The target is 8-oxo-dGTP diphosphatase from Lactobacillus.

Target sequence: MTKKIIRVAAAAIIDQEKGLVLAGKRNADRLVGGYWEFPGGKIEKGETPQQTAKREVEEELNAEIVVGPQLGKTVRYEYDFGIVELTVFFAKMTAHDFKLVAHSKIEWLPAAQVGKLNWAPADAPLIVELAKTDVKKVEF

Starting antibody Fv, numbered sequentially along each chain: VH: EVQLVESGGGLVQPGGSLRLSCAASGFTFRLYHMHWVRQAPGKGLEWLGEIRGSRSDTDYADSVKGRFTISADTSKNTAYLQMNSLRAEDTAVYYCARDPDKYTTGLLAYWGQGTLVTVSS VL: DIQMTQSPSSLSASVGDRVTITCRASQDIGLNLAWYQQKPGKAPKLLIYSADSLLSGVPSRFSGSGSGTDFTLTISSLQPEDFATYYCQQYESDIFTFGQGTKVEIK

Predicted starting complex, target first:
Amino acid sequence: MTKKIIRVAAAAIIDQEKGLVLAGKRNADRLVGGYWEFPGGKIEKGETPQQTAKREVEEELNAEIVVGPQLGKTVRYEYDFGIVELTVFFAKMTAHDFKLVAHSKIEWLPAAQVGKLNWAPADAPLIVELAKTDVKKVEF
Amino acid sequence: EVQLVESGGGLVQPGGSLRLSCAASGFTFRLYHMHWVRQAPGKGLEWLGEIRGSRSDTDYADSVKGRFTISADTSKNTAYLQMNSLRAEDTAVYYCARDPDKYTTGLLAYWGQGTLVTVSS
Amino acid sequence: DIQMTQSPSSLSASVGDRVTITCRASQDIGLNLAWYQQKPGKAPKLLIYSADSLLSGVPSRFSGSGSGTDFTLTISSLQPEDFATYYCQQYESDIFTFGQGTKVEIK
Repeated sequence: MTKKIIRVAAAAIIDQEKGLVLAGKRNADRLVGGYWEFPGGKIEKGETPQQTAKREVEEELNAEIVVGPQLGKTVRYEYDFGIVELTVFFAKMTAHDFKLVAHSKIEWLPAAQVGKLNWAPADAPLIVELAKTDVKKVEF
Repeated sequence: EVQLVESGGGLVQPGGSLRLSCAASGFTFRLYHMHWVRQAPGKGLEWLGEIRGSRSDTDYADSVKGRFTISADTSKNTAYLQMNSLRAEDTAVYYCARDPDKYTTGLLAYWGQGTLVTVSS
Repeated sequence: DIQMTQSPSSLSASVGDRVTITCRASQDIGLNLAWYQQKPGKAPKLLIYSADSLLSGVPSRFSGSGSGTDFTLTISSLQPEDFATYYCQQYESDIFTFGQGTKVEIK
């Protein structure tokens, strides 16, 4: 017997010139609040995961992105409310007027330093892969 | 704090139409699924449908498909239930509700106070 | 649509009693069941999700169990504020359905 699978897509937004990755801290009142995540959300009917990542960044950050290759593999984590199946894509920001509505703050960090943050359990396995990635070499 | 306030209920004749509103505050409306649920006097709860905030995608219970339309205006943080071809059996208190988080759908953690719709000649 | 059937439709009990309400789904819903409490004139209140997980702030005398098609809500020691109607609801499908309700009255 299993919990419902919640398909989630998110963006590891990178600055290739500076070798930085964007992380967002979940608002405290959300499920898994106060932990860090890649911006994203639930895949809705009729969306590809890439479309979801782009839409969620627009909604949560008021920013536009170009979606690139997948970071690592899709991961699953069982929370008490459901099983999150998370797919994360590298992305580049093409425009923004940052408005934080789902996060209390954002940080740009070198990829090698992302392990300093308290990542949400579903995101955490991908942080190991991200820390080994030369984000300056990601191809779009 | 999360608040949901329904309005627009009242007395309407069979065959008539009515639009209900659900005004939301204390959260960023476009990020969440919003639901409508009704309860006829002395009866149980009946889920009617939902809308995915920013996407305007909807799902409906079979009992109201074709007669009821759910919509949203994210600039006003408001969900709507347009009810057409009303029947006596549509008499109920109508609630709007929200999931506890944007990741879930179908866990109705926040509810409004309800608004009464009476369909009678 | 997945049909949800509750038993009993109503019951009378005294303060301190153990109360058990059952809910049966017409098909396998895994653990995707919620329980709600509704007092007269009020909106429903979510108590339990995922069959057995208590929402924050819900008293520990409430518990849920079951999986698949058969589920149970238990109130270990009924309190005066627990008179209400209780509803189960599945969220396995994209069309959500409630049981017909179980009214708990004090003797």

All structures and changes in binding described here are computed predictions, not measurements.

## Light-chain E92D

E92D, in CDR-L3, leaves predicted binding essentially unchanged. Glutamate only grazes target K4, and the shorter aspartate does the same with the same charge. The starting design remains the best design so far.

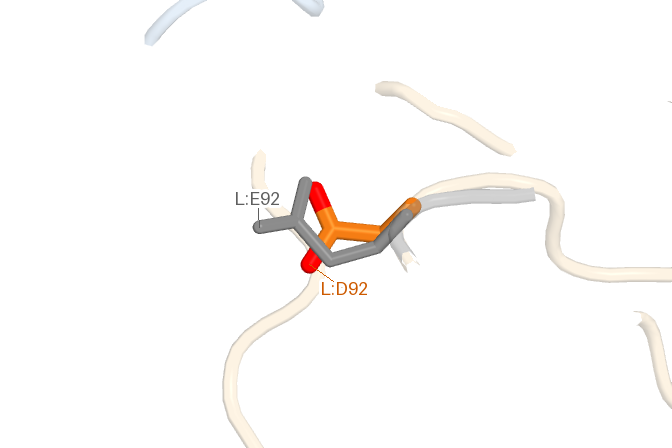
Light-chain E92D, with the old side chain in gray and the new in orange; target residues, blue in these close-ups, are too distant to appear. Dashes in these pictures mark polar contacts in a single prediction; the text goes by what most predictions agree on, which may be fewer bonds.

## Heavy-chain K102N

With K102N in CDR-H3, predicted binding is about the same. Lysine forms salt bridges with target E56 and E60 and a hydrogen bond to the G40 backbone, but lies near the like charge of target R30. Asparagine instead hydrogen-bonds to target R30 and E60, while heavy-chain P100 and D101 gain contacts. These gains and the relief of repulsion may offset the lost salt bridges. Lysine stays.

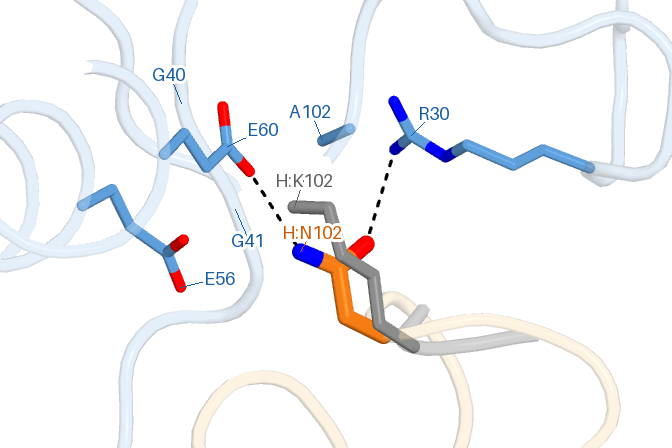
Heavy-chain K102N with target R30, G40, E56 and E60.

## Heavy-chain D59I

D59I, in CDR-H2, makes no appreciable difference to predicted binding and is not kept. Aspartate forms a salt bridge with target K45, whereas isoleucine has no consistent contact. The bridge appears to be worth little, as is common for charge pairs exposed to water.

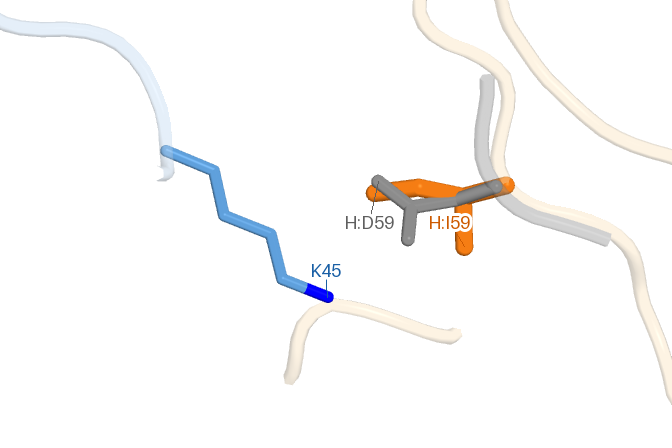
Heavy-chain D59I with target K45.

## Light-chain G30F

Predicted binding is reduced by G30F in CDR-L1. Glycine hardly reaches target T2, while phenylalanine packs against it, and heavy-chain R30 gains packing on target E59. Added contacts do not explain a loss; the loop may need glycine's small size or backbone freedom. Glycine is retained.

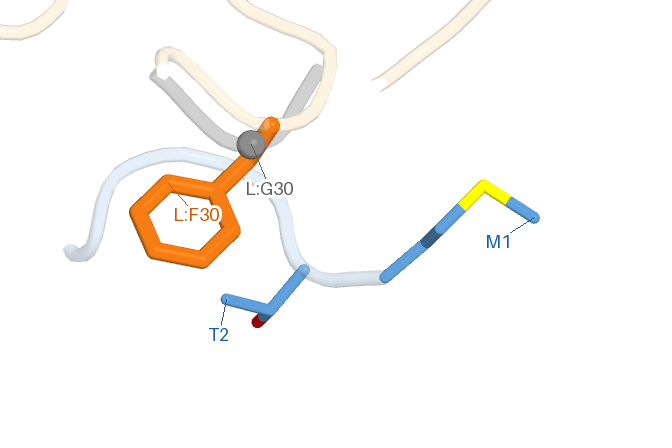
Light-chain G30F with target M1 and T2.

## Heavy-chain R52D

R52D, in CDR-H2, greatly reduces predicted binding and is discarded. Arginine's salt bridge with target E44 gives way to two negative charges side by side, the likely source of the penalty. Elsewhere, heavy-chain D101 loses its hydrogen bond to the target L31 backbone and gains a salt bridge with target R26.

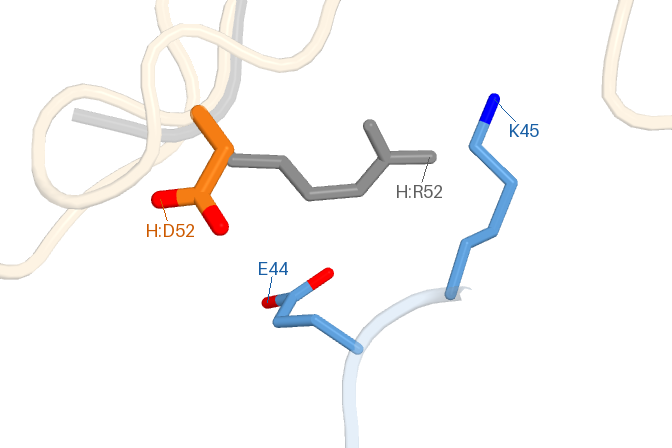
Heavy-chain R52D with target E44 and K45.

## Light-chain D28W

The CDR-L1 mutant D28W has roughly unchanged predicted binding. Aspartate makes no lasting contact here, and even tryptophan only brushes target M1. A large hydrophobic ring probably offers little where it has so little to bury against. The starting design is still the best design so far.

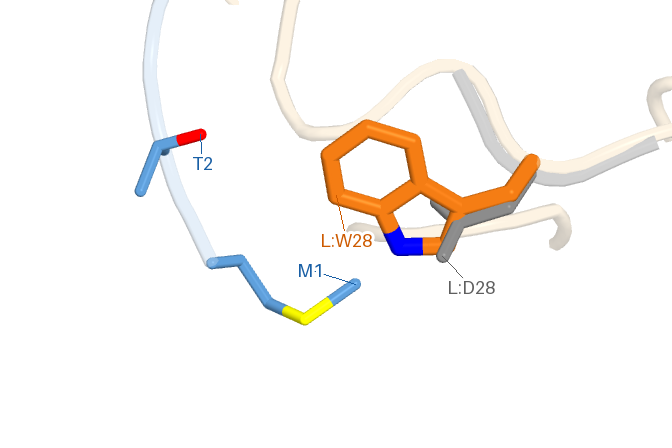
Light-chain D28W with target M1 and T2.

## Heavy-chain Y103L

Y103L, in CDR-H3, improves predicted binding. Tyrosine packs on target V8 and hydrogen-bonds to target R26 and E37. Leucine gives these up and packs against target G41, while heavy-chain D101 gains a salt bridge with target R26 and heavy-chain K102 packs on target R30. A smaller, nonpolar side chain may fit this site well enough to outweigh the lost hydrogen bonds. This mutant becomes the best design so far.

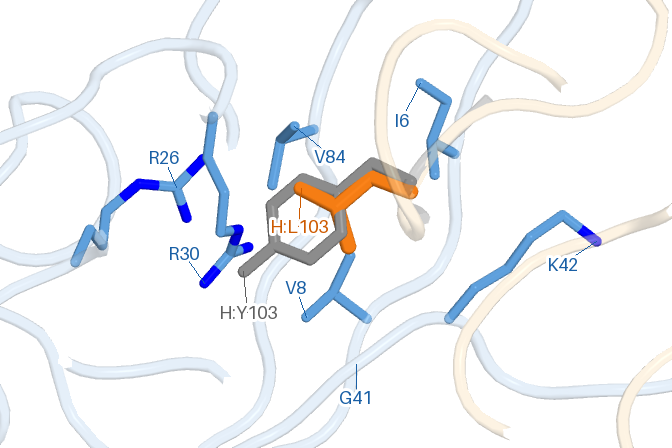
Heavy-chain Y103L with target V8, R26, R30, G41 and K42.

## Light-chain N32Q

N32Q in CDR-L1 reduces predicted binding relative to the Y103L design. Both amides pack on target K3 and K4 and hydrogen-bond to the K4 backbone. However, neighboring light-chain L31 loses its backbone-to-backbone hydrogen bond with target T2, suggesting that glutamine's extra length nudges the loop away from the target's N-terminus. Heavy-chain L103 gains packing on target K42, apparently too little to compensate. Asparagine stays.

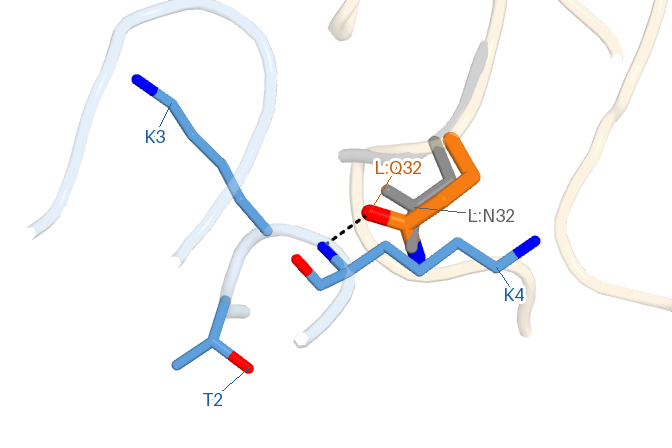
Light-chain N32Q with target T2, K3 and K4.

## Heavy-chain H33L

Predicted binding is reduced with H33L in CDR-H1, so histidine is kept. It hydrogen-bonds to target E44, which leucine cannot do, and leucine finds no stable contact of its own. CDR-H2 also rearranges: heavy-chain R52 stops packing on E44, and heavy-chain R55 trades its bonds to target K45 and E47 for a salt bridge with target E59. Despite new CDR-H3 contacts with target K42, losing a polar partner for E44 seems costly.

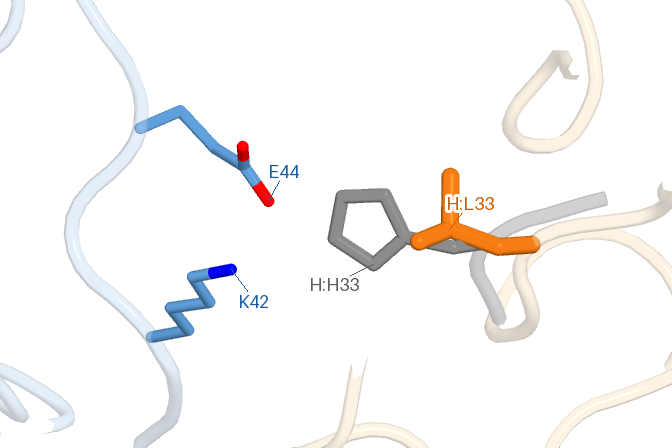
Heavy-chain H33L with target K42 and E44.

## Heavy-chain L103H

The CDR-H3 mutation L103H reduces predicted binding. Histidine keeps leucine's contact with target G41 and adds V8, but heavy-chain K102 no longer packs on target R30. Histidine and tyrosine both fare worse than leucine, which suggests that the site prefers an aliphatic side chain to a ring with polar groups. Leucine remains.

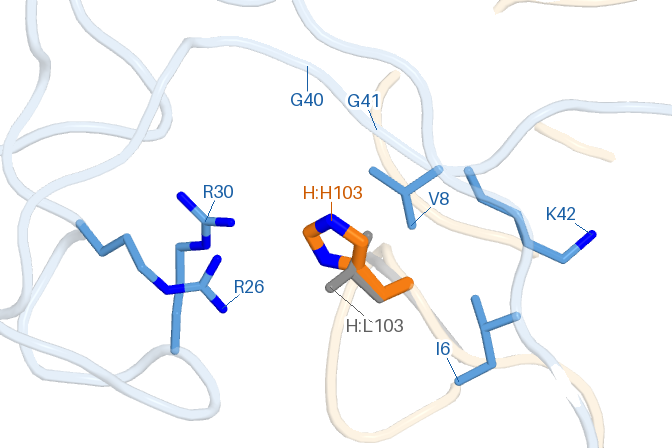
Heavy-chain L103H with target V8, R30 and G41.

## Heavy-chain D59E

Predicted binding holds about level with D59E in CDR-H2, which is not adopted. Glutamate preserves the salt bridge with target K45. Lengthening the acid matters as little as removing it did, consistent with a tolerant position.

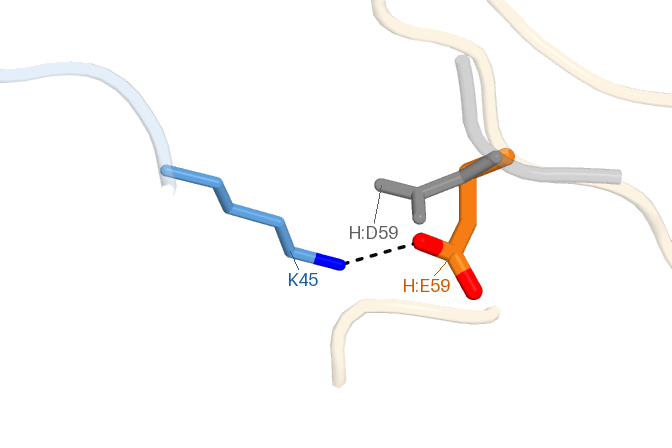
Heavy-chain D59E with target K45.

## Heavy-chain L31I

L31I, in CDR-H1, leaves predicted binding much as it was. Leucine packs on target E59 and V101, and isoleucine only on V101. The two are alike in size and hydrophobicity, and the E59 contact appears dispensable. Y103L alone is still the best design so far.

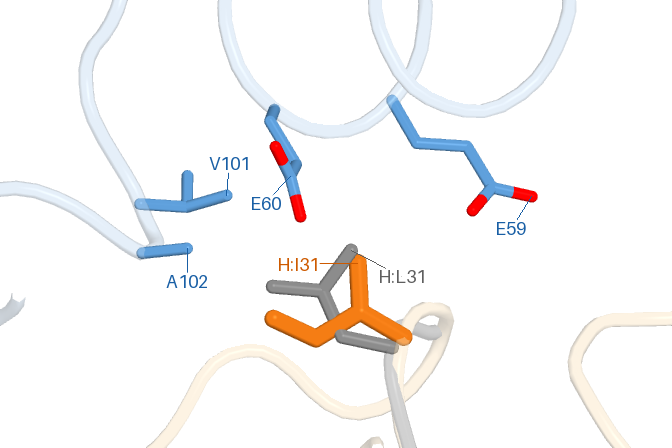
Heavy-chain L31I with target E59 and V101.

## Heavy-chain P100A

Predicted binding is improved by P100A in CDR-H3. Proline has no persistent contact and alanine only skims target L31, so the effect is probably indirect. Heavy-chain L103 now packs on target V8, and heavy-chain D101 packs on target R30 while losing its salt bridge with target R26. Removing proline's backbone constraint may let the loop seat better, even though heavy-chain D57 comes near the like charge of target E44. Y103L/P100A is now the best design so far.

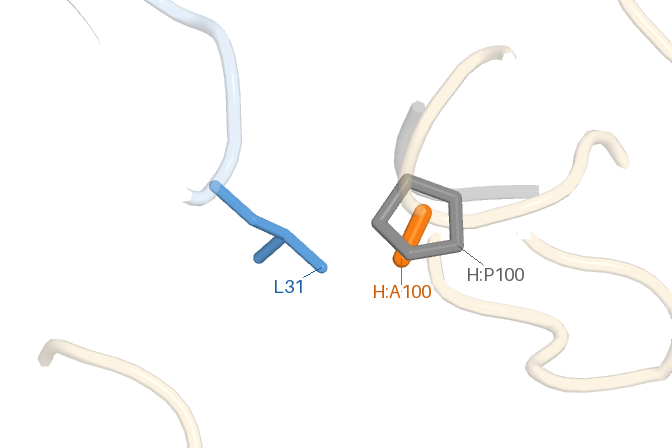
Heavy-chain P100A with target L31.

## Heavy-chain Y32H

Against Y103L/P100A, the CDR-H1 mutation Y32H reduces predicted binding and is dropped. Tyrosine makes only glancing contact with target R30, and histidine makes no regular contact. So small a difference hardly explains the result; tyrosine may help support the antibody's own loops.

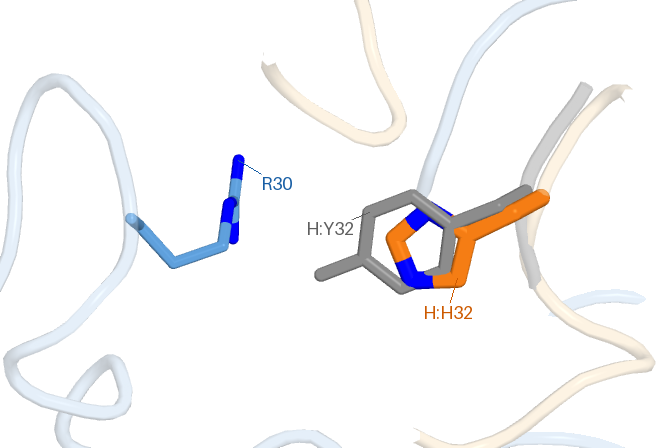
Heavy-chain Y32H with target R30.

## Heavy-chain R30L

R30L in CDR-H1 produces no clear change in predicted binding. Arginine's hydrogen bond to the target E59 backbone is replaced by leucine packing on that residue. Heavy-chain L31 shifts from E59 to target V101, heavy-chain T28 hydrogen-bonds to the V101 backbone, and heavy-chain D57 is no longer close to target E44. The exchanges seem to balance, and arginine stays.

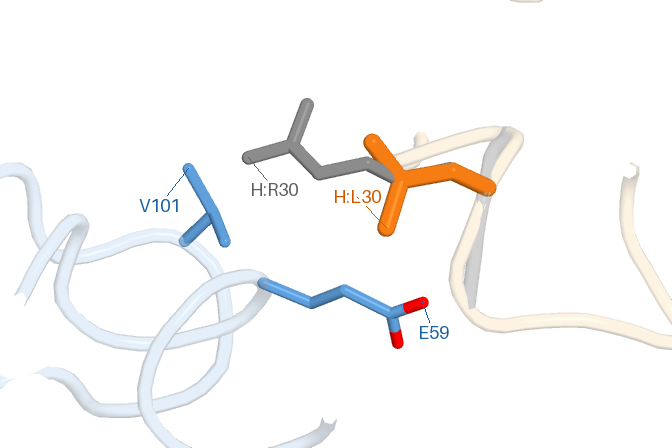
Heavy-chain R30L with target E59 and V101.

## Heavy-chain L103R

With L103R in CDR-H3, predicted binding is sharply reduced. In the best design so far, leucine packs on target V8, G41, K42 and F81. Arginine loses all of this and brings a positive charge near target R26 and R30, while heavy-chain D101 stops packing on that R30. Repulsion and lost packing probably compound each other. Leucine is kept.

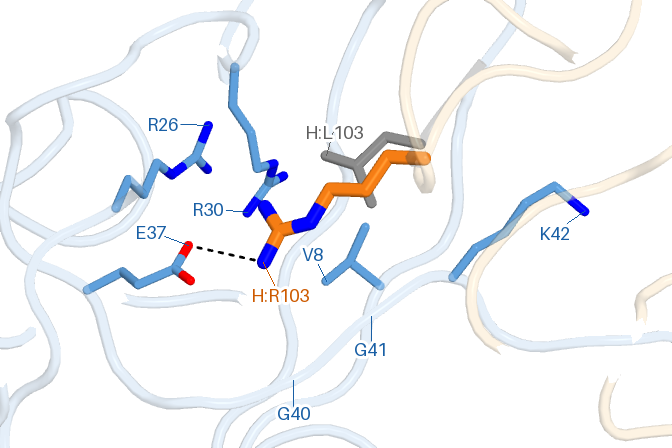
Heavy-chain L103R with target V8, R26, R30, G41 and K42.

## Heavy-chain R55I

For R55I in CDR-H2, predicted binding is nearly unchanged, and the mutation is not carried forward. Isoleucine still packs on target E44 and R55 but loses the salt bridge with target E47 and the hydrogen bond to the K45 backbone. Heavy-chain S54 also loses its bond to target E59. In return, heavy-chain H33 packs on target K42, and two like-charge pairings disappear: heavy-chain R55 with target R55, and heavy-chain D57 with target E44. These effects plausibly cancel.

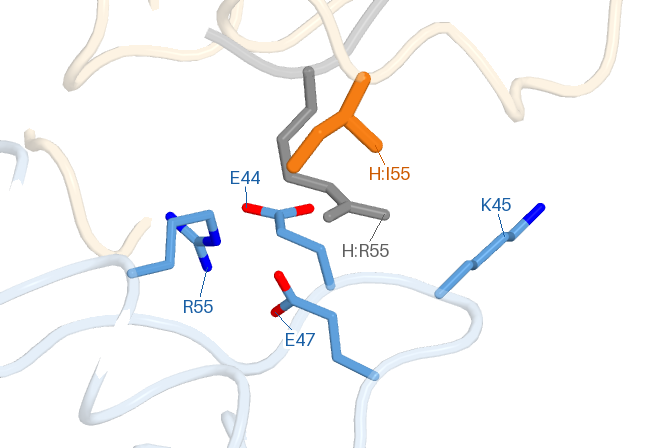
Heavy-chain R55I with target E44, K45, E47 and R55.

## The final design

The best design overall is heavy-chain Y103L/P100A, with a confidently modelled interface and predicted binding much improved over the start.

Final sequence: VH: EVQLVESGGGLVQPGGSLRLSCAASGFTFRLYHMHWVRQAPGKGLEWLGEIRGSRSDTDYADSVKGRFTISADTSKNTAYLQMNSLRAEDTAVYYCARDADKLTTGLLAYWGQGTLVTVSS VL: DIQMTQSPSSLSASVGDRVTITCRASQDIGLNLAWYQQKPGKAPKLLIYSADSLLSGVPSRFSGSGSGTDFTLTISSLQPEDFATYYCQQYESDIFTFGQGTKVEIK

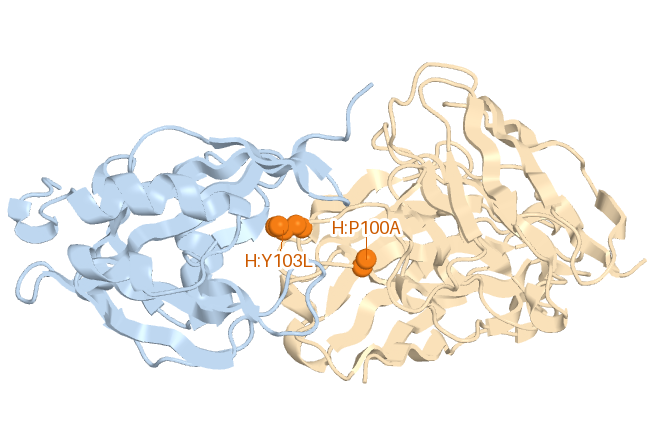
The final complex, with the target in pale blue, the antibody in pale orange and the side chains of heavy-chain Y103L/P100A as orange spheres.

## What this target wants from a binder

In CDR-H3, the predictions favor an aliphatic side chain at heavy-chain 103, packed against target V8, G41, K42 and F81. Leucine beats tyrosine and histidine, and arginine is especially unfavorable, probably because of target R26 and R30. Alongside that leucine, alanine is preferred to proline at heavy-chain 100.

Around target E44, they favor heavy-chain H33 as a hydrogen-bond partner and heavy-chain R52 as a positive charge, which in the final model also reaches target E56 and E59. Avoid leucine at 33 and, above all, an acid at 52. Tyrosine is also preferred to histidine at heavy-chain 32, for reasons the contacts leave unclear.

Along the target's N-terminus, the predictions favor keeping light-chain G30 and N32, since a larger replacement at either is unfavorable. Light-chain L31 and Y49 and heavy-chain D101 also form part of the modelled interface, but are untested.

Heavy-chain 30, 31, 55, 59 and 102 and light-chain 28 and 92 tolerate the mutations tried, even where salt bridges are lost. The modelled gains come from how CDR-H3 fits the target, and simply adding bulk to CDR-L1 does not help.